# A nanobody against a plant RRM domain

The surface in question is the β-sheet face, with its bordering loops, of an RRM domain-containing protein from Mesangiospermae. The binder is a 126-residue nanobody. All structures and binding outcomes here come from computer prediction, not experiment.

Target: MAEPSKVIHIRNVGHEITEADLLQLLQPFGSVSKLVMLRGKNQALLQMQDIHSSVSALQYYSGVQPSVRGKACLHAIFIPSRTYH

Starting nanobody: QVQLVESGGGLVQAGGSLRLSCAVSGRTSSTYAVGWFRQAPGKEREFVAGIRWSGGSTYVADSAKGRFTISRDNAKNSVYLQMDSLKPEDTALYYCAAMTLDFEEVLRLADLYDYWGQGTQVTVSS

Folding the sequences together gives this model.
């Protein structure tokens, strides 16, 4: 069975969305330890401080569409864990 | 820039074996991992197995566990997929791909592989 990870995969990250915007979306759930913007793919990878933080964020955003400055739709993706060890 | 070339595909009877090869060339020092993906007609590309370029840690999709083994030959800059106990549902175009991101947690995600081979066909007959 797949297990959760600290890493959140974010799609539909338009050029207008900044690193600060993404950090703000995740701030209620904990500290972000690593953030990589994949501008050519309109995506980002975001690692939370611990697994609990990433699970909480993904659960919240499964029911609430992420929005940045009142706009932008993001599709957070929960990364199954078993293959990263 | 990294180039990848697959070989070793073909027609094989169910229960048989094949070994796919992926020759990796170019700026291989920037490669973090190599993955094998497959795509059957009408289906999305699916992760099969991956290996870290350094250290050699391996990862195999649940559908292939116990049947497929991924390995690497550092001297030849090549990655191999040994496929045993093949089933008709393994029929697909198999691609190797290289990831330059140092994010082990995302090795299953095709979107994050920057360099792709042309693919090699594997057909498993009953």
């Amino acid at each position: 069975m797949a297990e959760p990870s600290k890493v959140i995969h974010i799609r539909n990250v338009g050029h207008e969305i900044t690193e600060a915007d993404l950090l703000q979306l995740l701030q209620p759930f904990g500290s972000v330890s690593k953030l990589v913007m994949l501008r050519g793919k309109n995506q980002a990878l975001l690692q939370m401080q611990d697994i609990h933080s990433s699970v909480s964020a993904l659960q919240y955003y499964s029911g609430v569409q992420p929005s940045v400055r009142g706009k932008a739709c993001l599709h957070a993706i929960f990364i199954p864990s078993r293959t990263y060890h | 820039q990294v180039q990848l070339v697959e070989s070793g595909g073909g027609l094989v009877q169910a229960g048989g074996s094949l070994r796919l090869s992926c020759a990796v060339s170019g700026r291989t020092s920037s490669t973090y991992a190599v993955g094998w993906f497959r795509q059957a007609p009408g289906k999305e590309r699916e992760f099969v197995a991956g290996i870290r370029w350094s250290g050699g840690s391996t990862y195999v999709a649940d559908s292939a566990k116990g049947r497929f083994t991924i390995s690497r030959d550092n001297a030849k800059n090549s990655v191999y997929l040994q496929m045993d106990s093949l089933k008709p549902e393994d029929t697909a175009l198999y691609y190797c791909a290289a990831m330059t991101l140092d994010f082990e947690e995302v090795l299953r995600l095709a979107d994050l592989y920057d360099y792709w081979g042309q693919g090699t066909q594997v057909t498993v007959s009953s």

Numbering is sequential along each chain and follows no antibody scheme. Every mutation is in the nanobody, and each step is made on the running best and compared with it. The starting design has no reliably predicted position on the target.

## Step 1: p.Glu105Ala, p.Val106Ile, p.Leu112Gly

Q: What do p.Glu105Ala, p.Val106Ile and p.Leu112Gly do together in CDR3?

A: They come out behind in the prediction and are dropped. They remove a charge, enlarge a branched side chain and add flexibility, but neither design docks convincingly, so contacts offer no explanation.

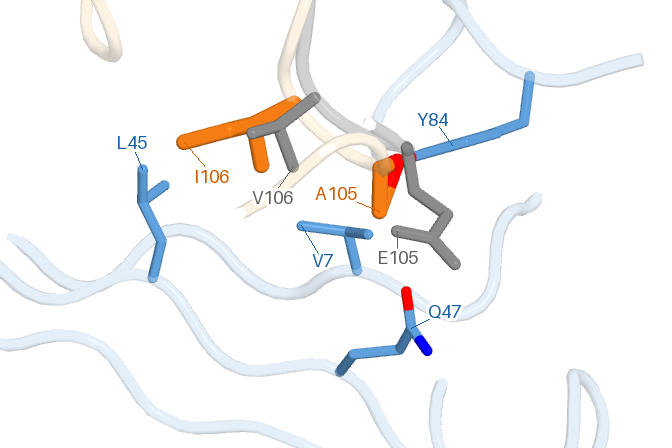
Mutations p.Glu105Ala and p.Val106Ile near target Val7, Leu45, Gln47 and Tyr84, with the old binder laid onto the new pose, old side chains gray, new ones orange and target residues blue. Here and below, any dashes link polar atoms that lie close in one sampled model; the text goes by what most predictions agree on, which may be fewer bonds.

## Step 2: p.Asp111Arg

Q: How does a CDR3 charge reversal, p.Asp111Arg, fare?

A: It is predicted to destabilize the complex, and the starting design stays. A short acid becomes a long base, but the binding mode remains too uncertain to say why that hurts.

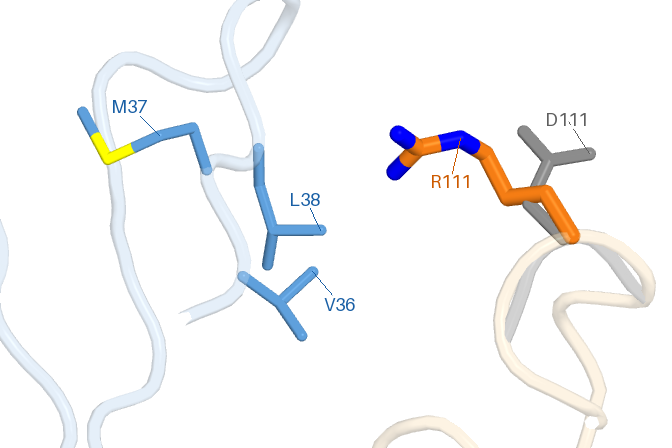
Mutation p.Asp111Arg near target Val36, Met37 and Leu38, with the old binder laid onto the new pose.

## Step 3: p.Tyr59Gly, p.Phe103Leu, p.Arg108Leu

Q: What about p.Tyr59Gly in CDR2 with p.Phe103Leu and p.Arg108Leu in CDR3?

A: This variant also comes out behind in the prediction and is discarded. Two aromatic rings and a positive charge go at once, and there is no dependable pose to separate their effects.

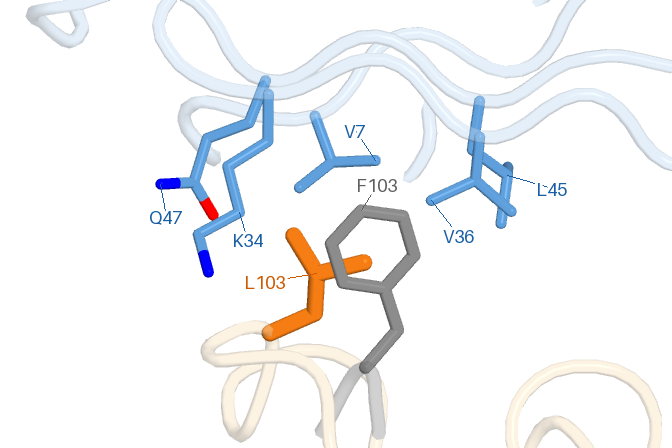
Mutation p.Phe103Leu beside target Val7, Lys34, Val36, Leu45 and Gln47.

## Step 4: p.Leu112Ala

Q: What follows from shortening a CDR3 side chain with p.Leu112Ala?

A: The mutation is predicted to stabilize the complex and enters the running best. A credible pose now appears, with Ala112 just grazing the target's Lys41. So light a contact hardly explains the gain. Removing bulk may let CDR3 settle against the sheet.

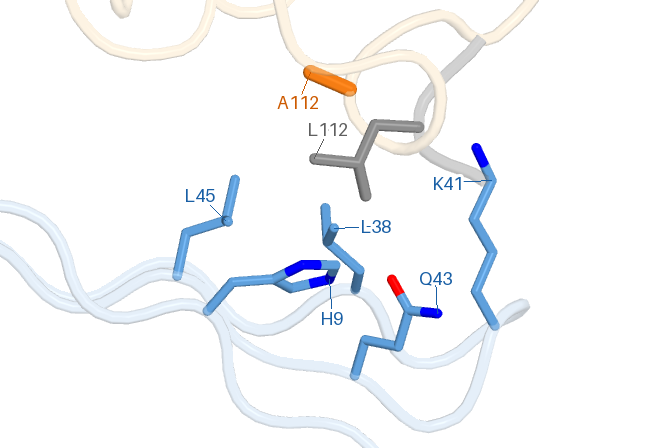
Mutation p.Leu112Ala with target His9, Leu38, Lys41, Gln43 and Leu45.

## Step 5: p.Phe103Ile

Q: How does p.Phe103Ile in CDR3 compare?

A: It comes out far behind in the prediction and is not kept. Phe103 lies across the target's Val7, Lys34, Val36, Leu45 and Gln47, and with isoleucine the pose becomes unreliable. In this design, the broad ring seems to supply hydrophobic coverage that a smaller side chain cannot.

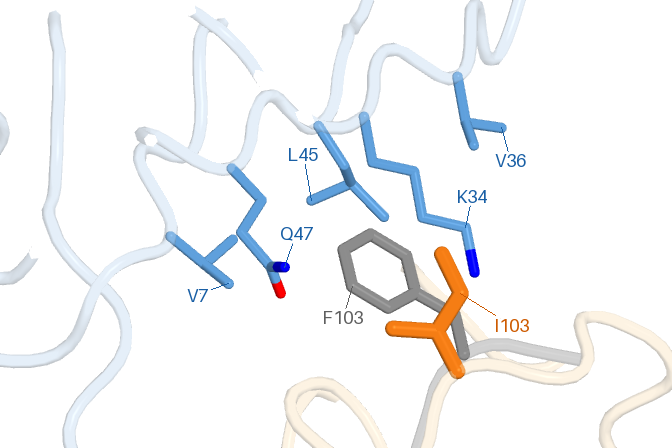
Mutation p.Phe103Ile laid onto the earlier pose, with target Val7, Lys34, Val36, Leu45 and Gln47.

## Step 6: p.Leu101Met

Q: What is the effect of p.Leu101Met in CDR3?

A: It is predicted to destabilize the complex, so leucine stays. Both side chains rest against the target's Val36, but the variant loses the hydrogen bond from binder Asp111 to target Gln43 and the backbone hydrogen bond between binder Tyr113 and target Lys41. Flexible methionine may brace the loop less well.

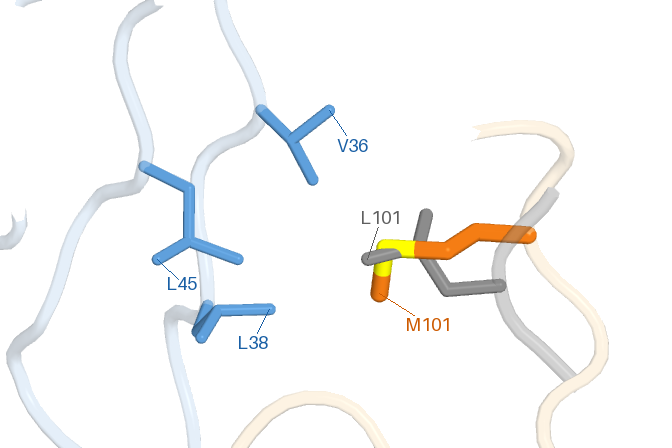
Mutation p.Leu101Met beside target Val36, Leu38 and Leu45.

## Step 7: p.Glu105Asp, p.Leu109Ile, p.Asp111Ser

Q: Where do p.Glu105Asp, p.Leu109Ile and p.Asp111Ser in CDR3 leave the design?

A: They leave it far behind in the prediction and are rejected. Beforehand, Glu105 brushes the target's Val7 and Gln47, and Leu109 sits against its His9. Asp111 meets target His9 and Gln43, with a hydrogen bond to Gln43 and a backbone one with Lys41. Afterwards no trustworthy pose remains. Losing the Asp111 carboxylate is a plausible cause, though not an isolated one.

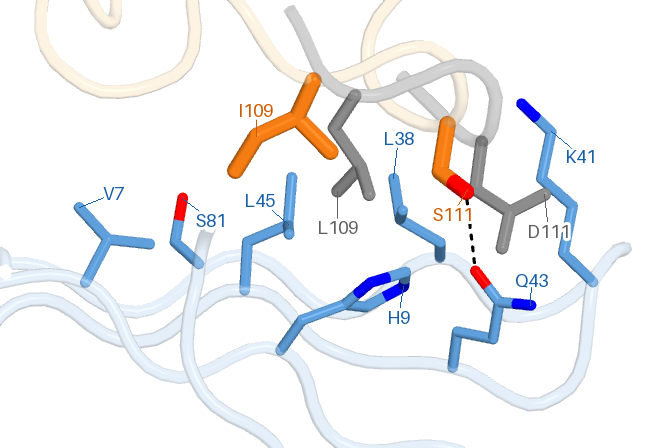
Mutations p.Asp111Ser and p.Leu109Ile with target Val7, His9, Lys41 and Gln43.

## Step 8: p.Tyr113Phe

Q: What happens when p.Tyr113Phe removes a CDR3 hydroxyl?

A: The prediction is about level, and tyrosine is retained. Either residue makes a backbone hydrogen bond with the target's Lys41, which apparently has no need of the hydroxyl.

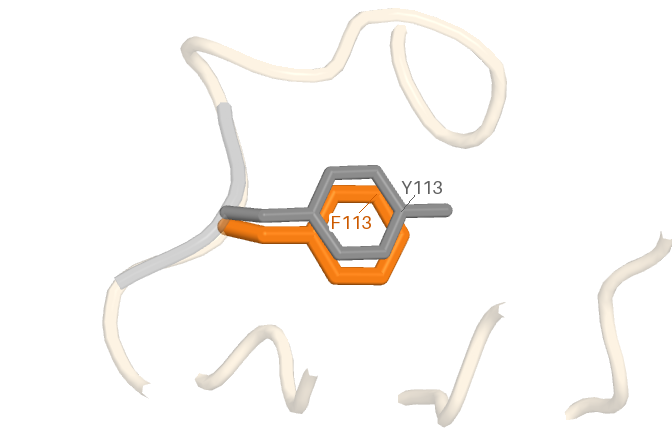
Mutation p.Tyr113Phe, with no target residue close enough to be drawn.

## Step 9: p.Phe103Val, p.Leu109Ile, p.Ala110Gly

Q: How do p.Phe103Val, p.Leu109Ile and p.Ala110Gly in CDR3 turn out?

A: They are predicted to destabilize the complex greatly and are dropped. The docking becomes uncertain, putting in doubt the Phe103 patch, the Leu109 contact with target His9 and the faint Ala110 contact with target Lys41. Valine covers even less than the isoleucine of step 5, but any of the three could contribute.

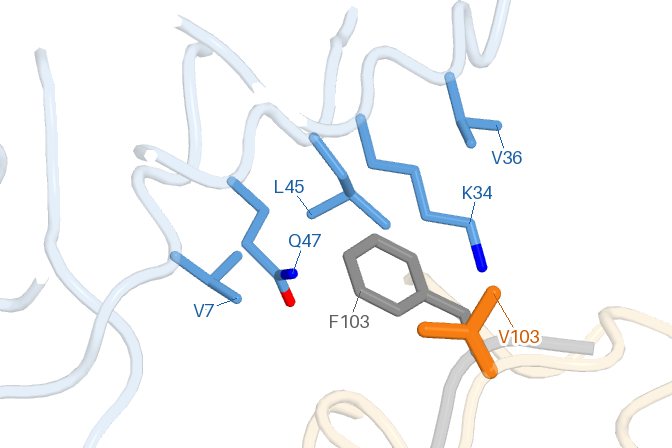
Mutation p.Phe103Val laid onto the earlier pose, with target Val7, Lys34, Val36, Leu45 and Gln47.

## Step 10: p.Thr58Ile

Q: What does p.Thr58Ile do in CDR2?

A: It makes little predicted difference and is not adopted. Neither residue has lasting contact with the target, so the added hydrophobic surface probably finds no partner.

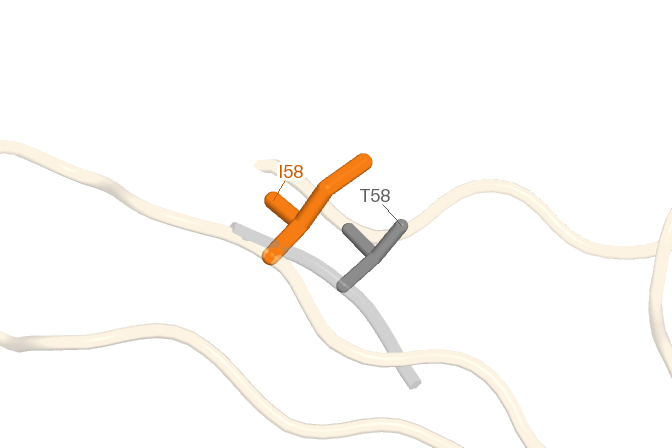
Mutation p.Thr58Ile, with no target residue near enough to appear.

## Step 11: p.Leu101Ile

Q: How does the isomer swap p.Leu101Ile in CDR3 fare?

A: It comes out ahead in the prediction and joins p.Leu112Ala in the running best. The contact with target Val36 persists, while binder Asp111 loses its hydrogen bond to target Gln43, so contacts do not explain the gain. Isoleucine branches next to the backbone and may restrain the loop better than leucine or methionine.

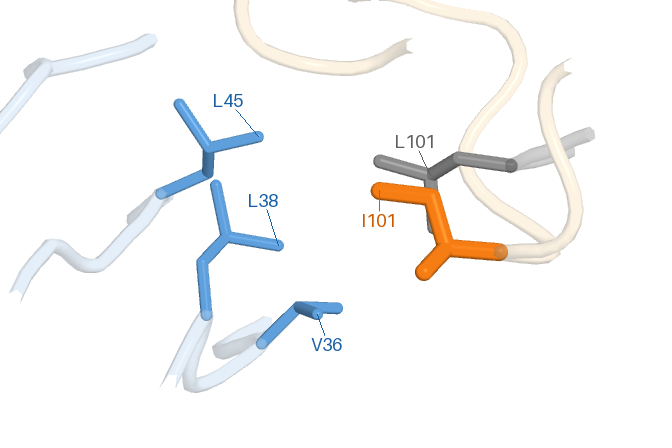
Mutation p.Leu101Ile beside target Val36, Leu38 and Leu45.

## Step 12: p.Phe103Arg, p.Leu109Phe, p.Ala110Pro

Q: What comes of p.Phe103Arg, p.Leu109Phe and p.Ala110Pro in CDR3?

A: A large destabilization of the complex is predicted, and none is kept. The variant has no convincing placement. Arginine would bring positive charge to a largely hydrophobic patch beside target Lys34, phenylalanine might crowd target His9, and proline could distort the loop near target Lys41.

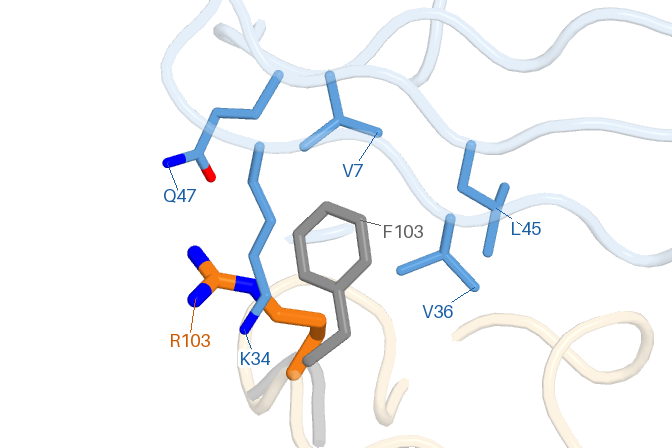
Mutation p.Phe103Arg laid onto the earlier pose, with target Val7, Lys34, Val36, Leu45 and Gln47.

## Step 13: p.Phe103Ile, p.Arg108Gly, p.Leu109Val

Q: How do p.Phe103Ile, p.Arg108Gly and p.Leu109Val in CDR3 compare?

A: They come out far behind in the prediction and are set aside. Of the target residues under Phe103, Ile103 keeps only Lys34. Gly108 gives up the arginine's light touch on target Thr83 and Tyr84, and Val109 meets target Ile79 instead of His9.

Elsewhere, binder Tyr59 reaches target Tyr84, binder Glu105 shifts from target Gln47 to Val7, and binder Asp111 regains its hydrogen bond to target Gln43. These gains apparently fail to offset the lost packing.

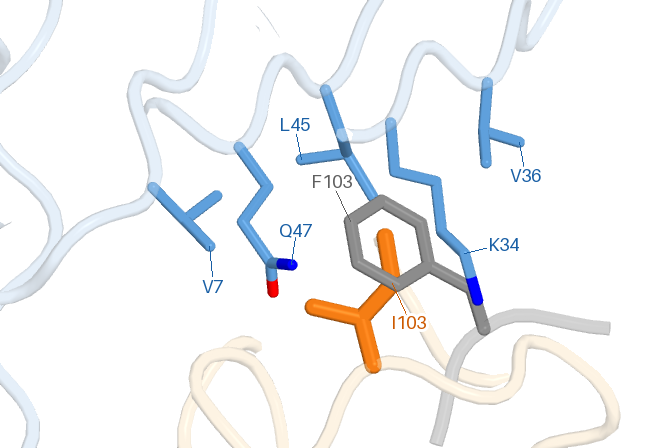
Mutation p.Phe103Ile with target Val7, Lys34, Val36, Leu45 and Gln47.

## Step 14: p.Tyr59Leu

Q: What is the result of p.Tyr59Leu in CDR2?

A: The predicted complex is about as stable as before, and the running best stands. Tyr59 has no persistent target contact and Leu59 only skims the target's His85, seemingly too little to matter.

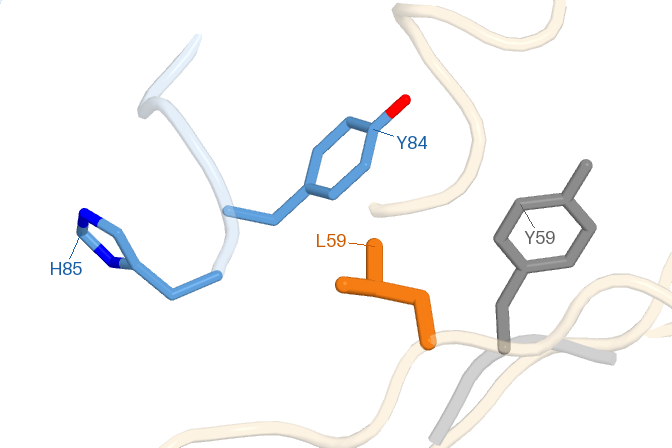
Mutation p.Tyr59Leu near target Tyr84 and His85.

## Step 15: p.Phe103Glu, p.Glu105Phe, p.Asp111Lys

Q: What happens when p.Phe103Glu, p.Glu105Phe and p.Asp111Lys rearrange the charges of CDR3?

A: The design falls far behind in the prediction and is discarded, with no reliable pose. Glutamate would put a charge against target Val7, Val36 and Leu45. Phenylalanine replaces a polar partner of target Gln47, and lysine puts like charge beside target Lys41. Each could be costly.

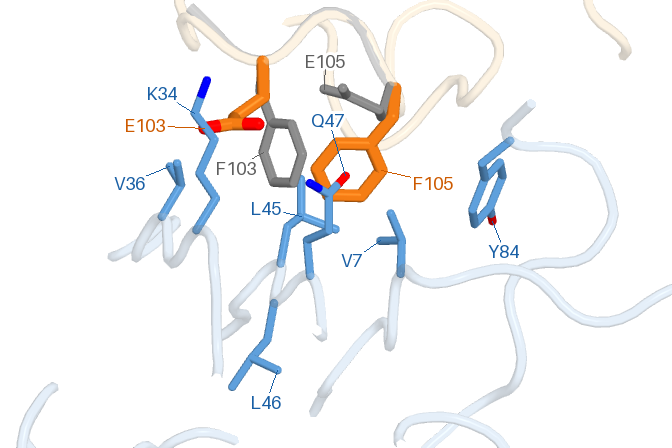
Mutations p.Phe103Glu and p.Glu105Phe laid onto the earlier pose, with target Val7, Val36, Leu45, Gln47 and Tyr84.

## Step 16: p.Tyr59Leu, p.Phe103Ile, p.Arg108Gly

Q: What about p.Tyr59Leu in CDR2 with p.Phe103Ile and p.Arg108Gly in CDR3?

A: Together they are predicted to stabilize the complex greatly, and all enter the running best. Ile103 again keeps only target Lys34, and Gly108 makes no lasting contact. However, Leu59 now nestles against the target's Arg82 and Tyr84. Binder Thr58 gains a backbone-to-backbone hydrogen bond with target His85, and binder Glu104 gains packing and a backbone hydrogen bond with target Tyr84.

Packing is lost between binder Glu105, Val106 and Asp111 and target Gln47, Val7 and His9, respectively. Smaller side chains may make room for the target's C-terminal tail, repaying these losses.

No single mutation earns the credit. In the prediction, p.Tyr59Leu alone is neutral, and p.Phe103Ile alone comes out far behind on an earlier design. Step 13 differs only in having Tyr59 and Val109, which suggests that Leu59, Leu109 or both are needed.

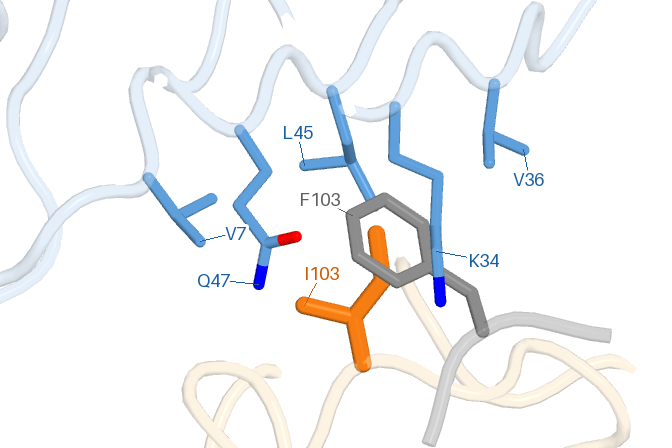
Mutation p.Phe103Ile among target Val7, Lys34, Val36, Leu45 and Gln47.

## Step 17: p.Asp102Ser, p.Glu105Ala, p.Leu109Thr

Q: How do p.Asp102Ser, p.Glu105Ala and p.Leu109Thr in CDR3 fare?

A: They are predicted to destabilize the complex severely and are not kept. Asp102 has a salt bridge and a backbone hydrogen bond with target Lys34. Glu105 lies against target Ser5 and Val7 and hydrogen-bonds to Gln47, while Leu109 covers target His9. The shorter, uncharged replacements yield no dependable pose, and their individual costs are unknown.

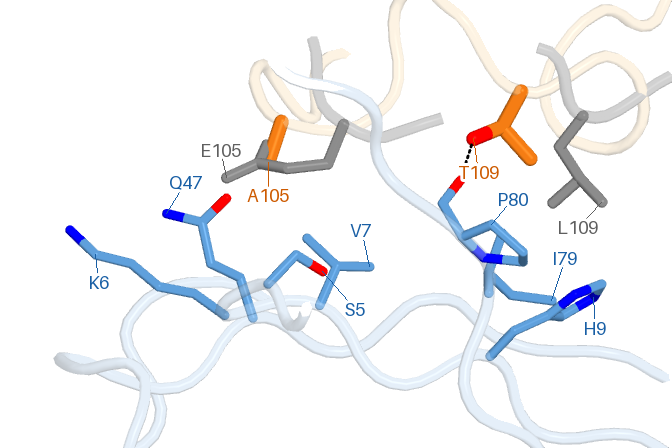
Mutations p.Glu105Ala and p.Leu109Thr with target Ser5, Val7, His9, Gln47 and Ile79.

## The resulting design

The best design overall comes from step 16 and carries p.Tyr59Leu, p.Leu101Ile, p.Phe103Ile, p.Arg108Gly and p.Leu112Ala. It comes out far ahead of the start in the prediction, with a confidently modelled interface.

Final nanobody: QVQLVESGGGLVQAGGSLRLSCAVSGRTSSTYAVGWFRQAPGKEREFVAGIRWSGGSTLVADSAKGRFTISRDNAKNSVYLQMDSLKPEDTALYYCAAMTIDIEEVLGLADAYDYWGQGTQVTVSS

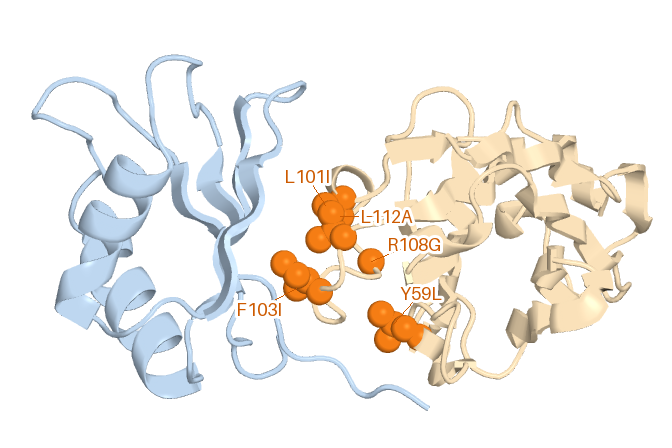
The whole final complex, with the target pale blue, the binder pale orange and the side chains that differ from the start as orange spheres.

## What this target wants from a binder

The predictions favor a CDR3 that spreads aliphatic side chains over the sheet: Ile101 on target Val36, Ile103 on Lys34, Val106 on Leu45 and Leu109 on His9. Acidic binder residues supply polar anchors, with Asp102 pairing with target Lys34, Glu105 with Gln47, and Asp111 with Gln43. Backbone hydrogen bonds tie binder Asp111 and Tyr113 to target Lys41.

They also favor holding the target's tail. Binder Leu59, Glu104 and Leu107 gather around target Tyr84, while binder Thr58 pairs its backbone with target His85. Small residues suit binder position 112 and, in the final combination, 108.

The predictions disfavor methionine at binder position 101, a positive charge at 111, and shrinking Phe103 without compensating contacts at the tail. Replacing Leu109, charging position 103 or stripping the acidic anchors also looks risky, although these changes appear only alongside other mutations.